Client: The target is the bacterial YCII-related domain-containing protein, and the binder is an 80-residue minibinder.
Target sequence: MPQYAVVAYDYTDAEALDRRLANREAHLAGVRALAQEGCFLSGGAILDDNGKMVGSSAHFQFADRQALEAWLEIEPYMTGRVWERVDIREVKLFDPST
Starting binder sequence: MSPSSFRRFLRRLIRLAEALKRRLGSSDRKFVTAIRFFISYLRAFLERDDFESDRSLVRSIFRQYRYLIRKNDNNDDDHN

Consultant: Nothing here has been measured in a lab: the structures are computed, and each effect is called from a structure prediction model's score for the interface.

Client: First, a double substitution on the binder's second helix: leucine in place of Ala34 and arginine in place of Tyr41. Ala34 packs against the target's Ala70. Tyr41 hydrogen-bonds to the backbone of the target's Ala26 and lies against Ala29, Gly30 and Trp71. Is this variant an improvement over the starting design for binding the target?

Consultant: No, the prediction is a large step backward, and the starting design stays the running best. The model no longer settles on a reliable placement, so there are no new contacts to read. Arginine swaps an aromatic ring for a charged chain, which may suit this mostly nonpolar patch poorly, but the pair can't be separated.

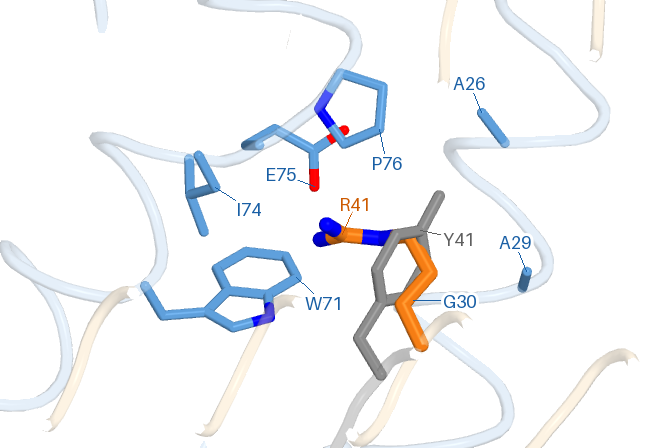
Arginine in place of the binder's Tyr41, with the old side chain gray, the new one orange and target residues Ala26, Ala29, Gly30, Trp71, Ile74, Glu75 and Pro76 blue. These views use one predicted model apiece and draw its polar contacts as dashes; only those that persist from model to model count as bonds in the text.

Client: Suppose methionine were introduced in place of Ala34, alone. The alanine touches only the target's Ala70. What would happen to binding?

Consultant: It would likely improve, by prediction, so this design becomes the running best. Met34 still packs on Ala70 and now reaches the target's Glu73 and Ile74. Nearby on the third helix, the binder's Tyr67 gains a hydrogen bond to Glu73 and contact with Ile74. The probable reason is that a longer nonpolar side chain covers more of the target than alanine can.

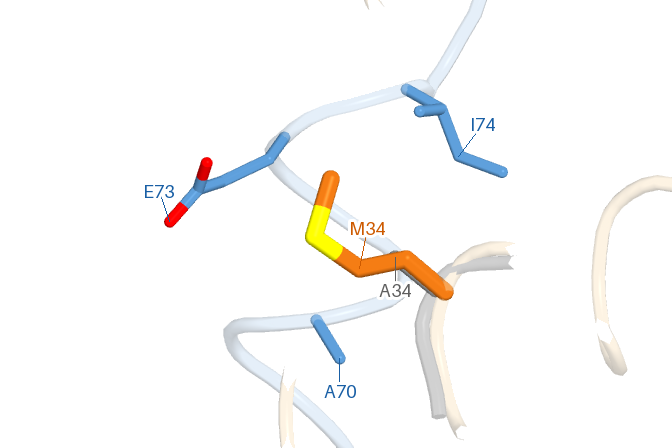
Methionine in place of the binder's Ala34, beside target residues Ala70, Glu73 and Ile74.

Client: Next, asparagine in place of Tyr41 together with phenylalanine in place of Tyr67. Tyr41 has the contacts we covered; Tyr67 hydrogen-bonds to the target's Glu73 and packs on Glu73, Ile74 and Thr79. Would this variant outcompete the running best?

Consultant: No, it would plausibly lose by a wide margin, so it is not carried forward. In the model, Asn41 only grazes the target's Gly30, Ala33 and Ile74, and Phe67 keeps just Thr79. The binder's Phe38 and Gln64 also lose their contacts with Ile74, and Ser60 its hydrogen bond to Asn23. Asparagine lacks tyrosine's ring and phenylalanine lacks its hydroxyl; either loss could matter, and this design doesn't say which dominates.

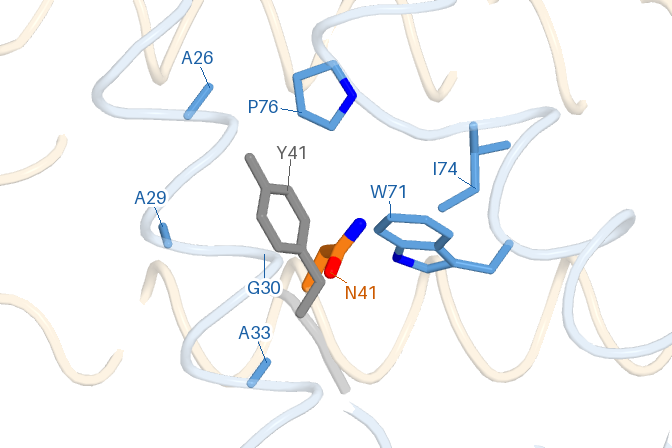
Asparagine in place of the binder's Tyr41, with target residues Ala26, Ala29, Gly30, Ala33, Trp71, Ile74 and Pro76.

Client: Before I put glutamate in place of Ala44 on the order sheet, tell me: does it hurt binding to the target? That alanine, further along the second helix, makes only slight contact with the target's Ala33 and Gln36.

Consultant: Yes, predicted binding suffers, and the running best stands. Oddly, Glu44 makes more contact than the alanine did, packing on the target's Ala29 and Arg32. Elsewhere, the binder's Gln64 gives up its packing on Pro76. Those changes don't clearly explain the drop.

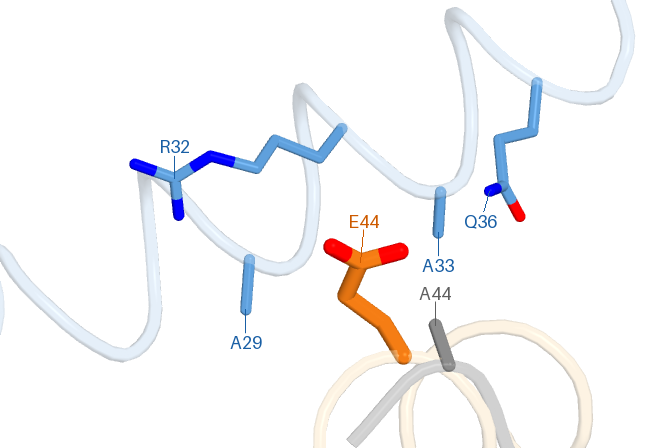
Glutamate in place of the binder's Ala44, near target residues Ala29, Arg32, Ala33 and Gln36.

Client: Now phenylalanine in place of Tyr41, by itself. It keeps the ring and removes only the hydroxyl, which hydrogen-bonds to the backbone of the target's Ala26. How does that alter the way the binder recognises the target?

Consultant: Recognition worsens a great deal in the prediction, so Tyr41 stays. Phe41 still packs on the target's Ala26, Ala29 and Gly30, and adds Pro76, but loses Trp71 along with the hydrogen bond. The binder's Gln64 also loses Pro76, and Lys71 its salt bridge with Glu73. Since this is a single substitution, it points to the hydroxyl: a ring alone seems insufficient here.

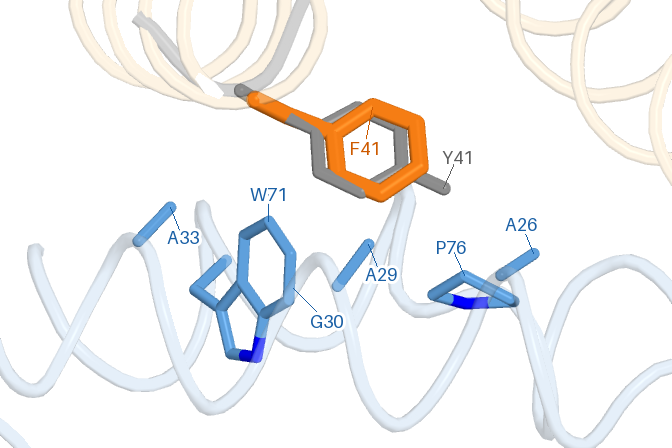
Phenylalanine in place of the binder's Tyr41, with target residues Ala26, Ala29, Gly30, Ala33, Trp71 and Pro76.

Client: Take asparagine in place of Phe45, near the end of the same helix, where the phenylalanine packs on the target's Ala29. Is that variant going to bind the target worse?

Consultant: No, about equally, according to the model; with no gain, it isn't adopted. Asn45 hardly meets Ala29. The binder's Ala44 picks up Ala33, and Arg63 a hydrogen bond to the backbone of Thr79, while Ser56 loses Ala22, Leu57 loses Glu25 and Ser60 loses its hydrogen bond to Asn23. Perhaps these shifts offset one another; the ring at 45 appears to contribute little.

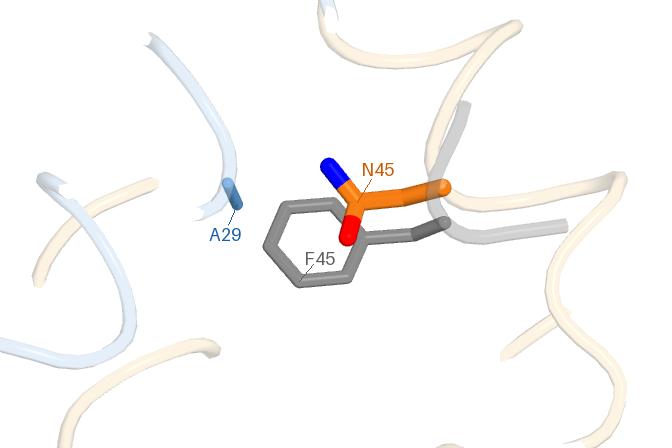
Asparagine in place of the binder's Phe45, beside the target's Ala29.

Client: Another pair: tyrosine in place of Phe37 and asparagine in place of Tyr41. Phe37 packs on the target's Leu34, Phe62, Ala67 and Trp71, and Tyr41 is as before. Is this an improvement over the running best?

Consultant: No, it's predicted to be a big step backward, and neither substitution is kept. Tyr37 holds Leu34, Phe62 and Trp71 and trades Ala67 for Ile74, whereas Asn41 again only skims Gly30, Ala33 and Ile74. The binder's Phe45 gains Ala26 and Arg48 a salt bridge with Glu25, but Phe38 and Gln64 lose Ile74. The loss of the Tyr41 contacts is the likelier culprit, though tyrosine at 37 is untested alone.

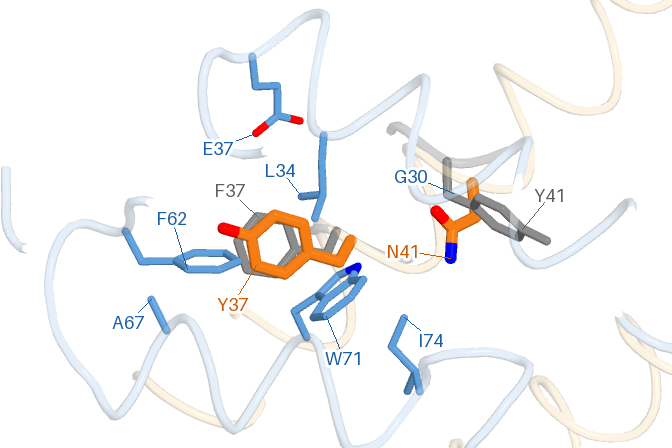
Tyrosine in place of the binder's Phe37 and asparagine in place of its Tyr41, with target residues Gly30, Leu34, Glu37, Phe62, Ala67, Trp71 and Ile74.

Client: Suppose histidine replaced Met34 and asparagine replaced Gln64. Met34 covers the target's Ala70, Glu73 and Ile74; Gln64, on the third helix, hydrogen-bonds to the backbone of Ile74 and packs on Pro76. What would happen to binding?

Consultant: It would probably weaken severely, so both old residues remain. The model finds no dependable arrangement, leaving no contacts to compare. Histidine is more polar than methionine and asparagine is shorter than glutamine, so either could cost contact, but the blame can't be divided.

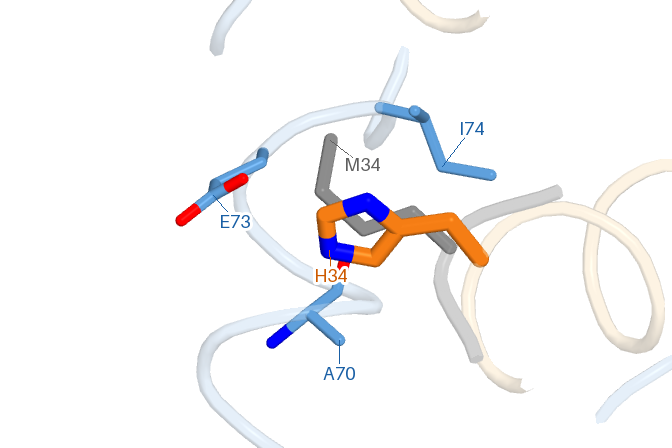
Histidine in place of the binder's Met34, near target residues Ala70, Glu73 and Ile74.

Client: What about tyrosine in place of Arg63 with methionine in place of Gln64? Arg63 hydrogen-bonds to the target's Asn23 and packs on Thr79 and Gly80; Gln64 is as just described. Would this variant outcompete the running best?

Consultant: No, plausibly it would lose heavily, and the running best is unchanged. Tyr63 retains only Thr79. Met64 packs on Ile74 and Pro76 but can't replace glutamine's hydrogen bond. The binder's Phe38 loses Ile74, Tyr41 loses Trp71, and Ser56 exchanges its packing on Ala22 for a hydrogen bond to that residue's backbone. Losing two polar anchors at once probably hurts, though their shares are unknown.

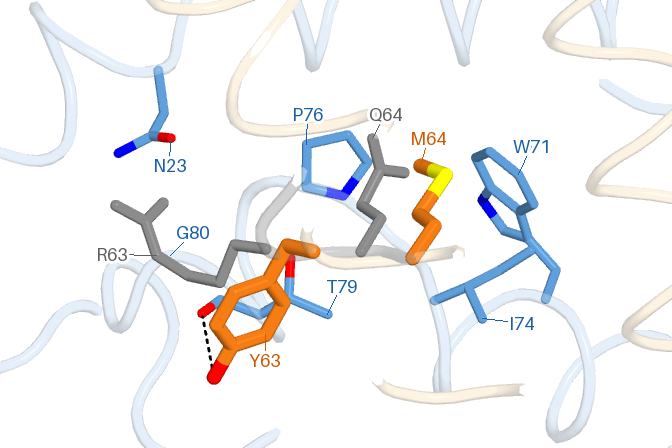
Tyrosine in place of the binder's Arg63 and methionine in place of its Gln64, with target residues Asn23, Trp71, Ile74, Pro76, Thr79 and Gly80.

Client: Before I put histidine in place of both Ser60 and Lys71 on the order sheet: does the pair hurt binding? On the third helix, Ser60 hydrogen-bonds to the target's Asn23, and Lys71 forms a salt bridge with Glu73.

Consultant: Yes, predicted binding suffers badly, and neither histidine is carried forward. Once more the modelled complex is too uncertain to read contacts from. Histidine is much bulkier than serine and less reliably charged than lysine, so either site could be responsible.

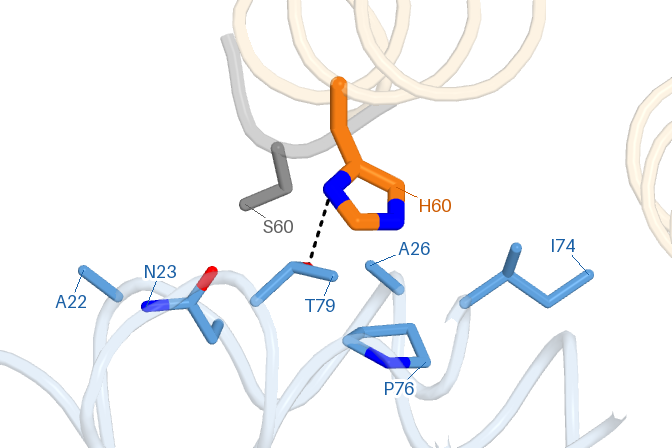
Histidine in place of the binder's Ser60, with target residues Ala22, Asn23, Ala26, Ile74, Pro76 and Thr79.

Client: And tryptophan in place of Lys71 alone, giving up that salt bridge with the target's Glu73? How does it alter recognition?

Consultant: Recognition is essentially unchanged in the prediction, so lysine stays by default. The binder's new Trp71 packs on Glu73, and Lys30 now packs there too, while Tyr67 loses its hydrogen bond to Glu73 and its packing on Glu73 and Ile74. The new packing may make up for the lost charge pairing.

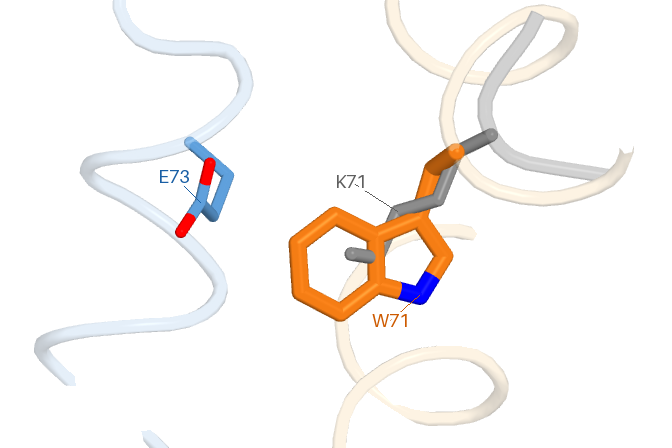
Tryptophan in place of the binder's Lys71, beside the target's Glu73.

Client: Next is glutamine in place of Ser60, the residue hydrogen-bonded to the target's Asn23. Is that variant going to bind the target worse?

Consultant: Yes, much worse, by prediction, so serine remains. Locally, Gln60 looks richer: it keeps the bond to Asn23, packs on it, and adds a hydrogen bond to the backbone of Pro76. The binder's Phe37 also gains Glu37 and Tyr41 gains Pro76. But Tyr41 loses its hydrogen bond to the backbone of Ala26, Ser56 loses Ala22 and Leu57 loses Glu25. The larger side chain may be disturbing its neighbours.

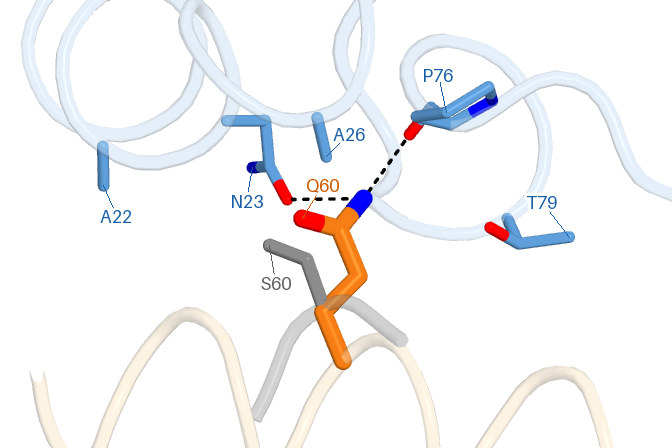
Glutamine in place of the binder's Ser60, with target residues Ala22, Asn23, Ala26, Pro76 and Thr79.

Client: Now leucine in place of Met34, plus glutamine in place of Arg36. Met34 packs on the target's Ala70, Glu73 and Ile74; Arg36 has only marginal contact with Glu37. Is this an improvement over the running best?

Consultant: No, it's forecast as a major step backward, and the running best holds. The model can't place this binder with confidence, so contacts offer no explanation. Leucine is nonpolar like methionine, so greasiness alone may not be enough at 34, but the change at 36 confuses the matter.

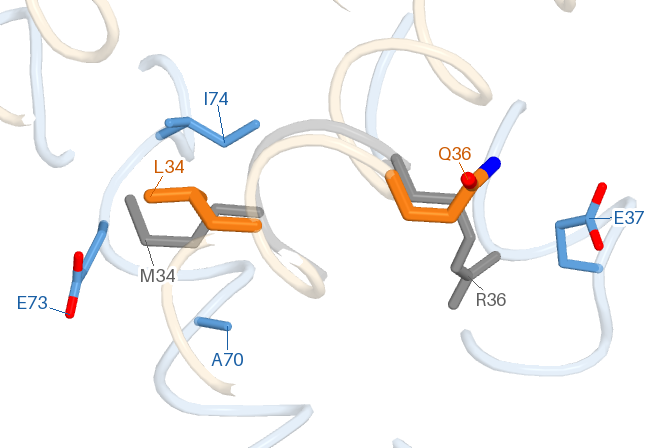
Leucine in place of the binder's Met34 and glutamine in place of its Arg36, near target residues Glu37, Ala70, Glu73 and Ile74.

Client: Suppose asparagine were introduced in place of Ser56, at the third helix, where the serine packs on the target's Ala22. What would happen to binding?

Consultant: It would likely improve, the model says, and this becomes the running best. Asn56 still packs on Ala22. The binder's Phe37 gains Ala70, and Leu57 loses Glu25. Such small shifts don't really account for the gain.

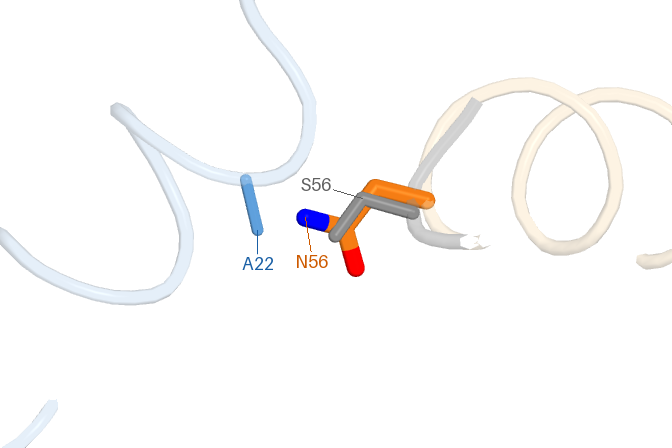
Asparagine in place of the binder's Ser56, beside the target's Ala22.

Client: Then leucine in place of Thr33 and arginine in place of Ser40, both on the second helix. Thr33 packs on the target's Ala67 and Ala70; Ser40 hydrogen-bonds to Glu37. Would this variant outcompete the running best?

Consultant: Yes, plausibly it would, and both substitutions carry forward into the new running best. Arg40 packs on Glu37 and forms a salt bridge with it, while Leu33 keeps Ala67 but not Ala70. The binder's Lys30 gains packing on Glu73 and loses its salt bridge with Glu69; Gln64 gains Thr79 and Tyr67 loses Ile74. Opposite charges at Arg40 and Glu37 offer a sensible reason, but leucine's share is unresolved.

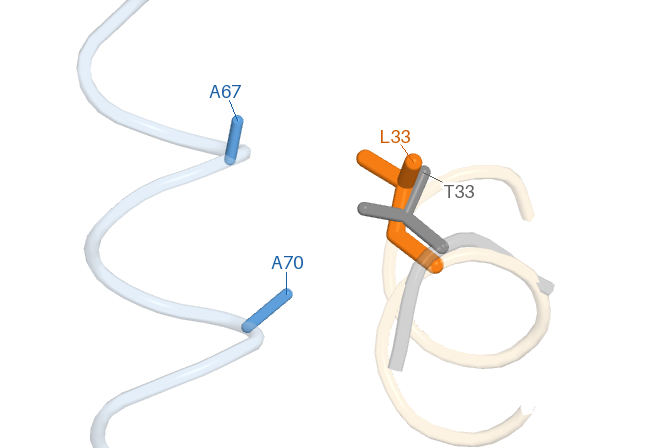
Leucine in place of the binder's Thr33, with target residues Ala67 and Ala70.

Client: Before I put isoleucine in place of Lys71 on the order sheet, tell me: does losing the salt bridge to the target's Glu73 hurt binding?

Consultant: No, it's essentially neutral in the prediction, and the running best stays as it is. Ile71 has no lasting contact with the target. The binder's Ser60 also loses its hydrogen bond to Asn23, and Gln64 its packing on Pro76 and Thr79. An uncharged side chain can't keep the salt bridge, yet the expected cost is small, so that bridge seems dispensable.

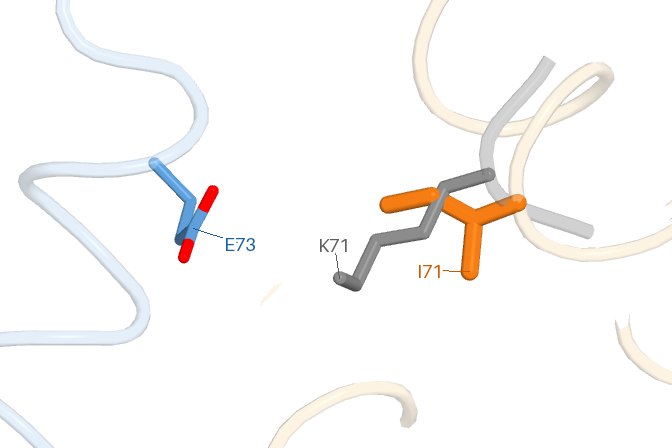
Isoleucine in place of the binder's Lys71, near the target's Glu73.

Client: So which design comes out on top?

Consultant: The one carrying leucine at 33, methionine at 34, arginine at 40 and asparagine at 56. It is predicted to be far better than the starting design.
Final binder sequence: MSPSSFRRFLRRLIRLAEALKRRLGSSDRKFVLMIRFFIRYLRAFLERDDFESDRNLVRSIFRQYRYLIRKNDNNDDDHN

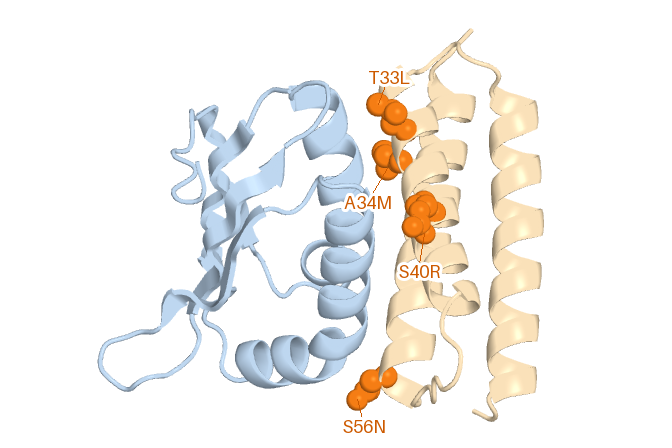
The whole final complex, with the target pale blue, the binder pale orange and the side chains that differ from the start as orange spheres.

Client: What does this target want from a binder?

Consultant: The predictions favor a second helix with a tyrosine at 41, whose ring meets the target's Ala29, Gly30 and Trp71 and whose hydroxyl bonds to the backbone of Ala26. Phenylalanine alone fails there, and arginine and asparagine fail in company. Position 34 favors a long, flexible nonpolar side chain: methionine beats alanine, while histidine and leucine were seen only in losing pairs. Arginine at 40 suits the target's acidic Glu37, though it arrived with leucine at 33.

On the third helix, keep the small serine at 60, since glutamine costs a lot despite its extra contacts. Asparagine at 56 is favored for reasons the contacts leave open. Arg63 and Gln64 look worth keeping as polar partners for Asn23 and the backbone of Ile74, but they were only changed together or alongside other residues. Positions 45 and 71 appear tolerant, so they are places to adjust other properties. Avoid glutamate at 44, and don't judge a substitution by its own new contacts alone: what its neighbours lose can matter as much.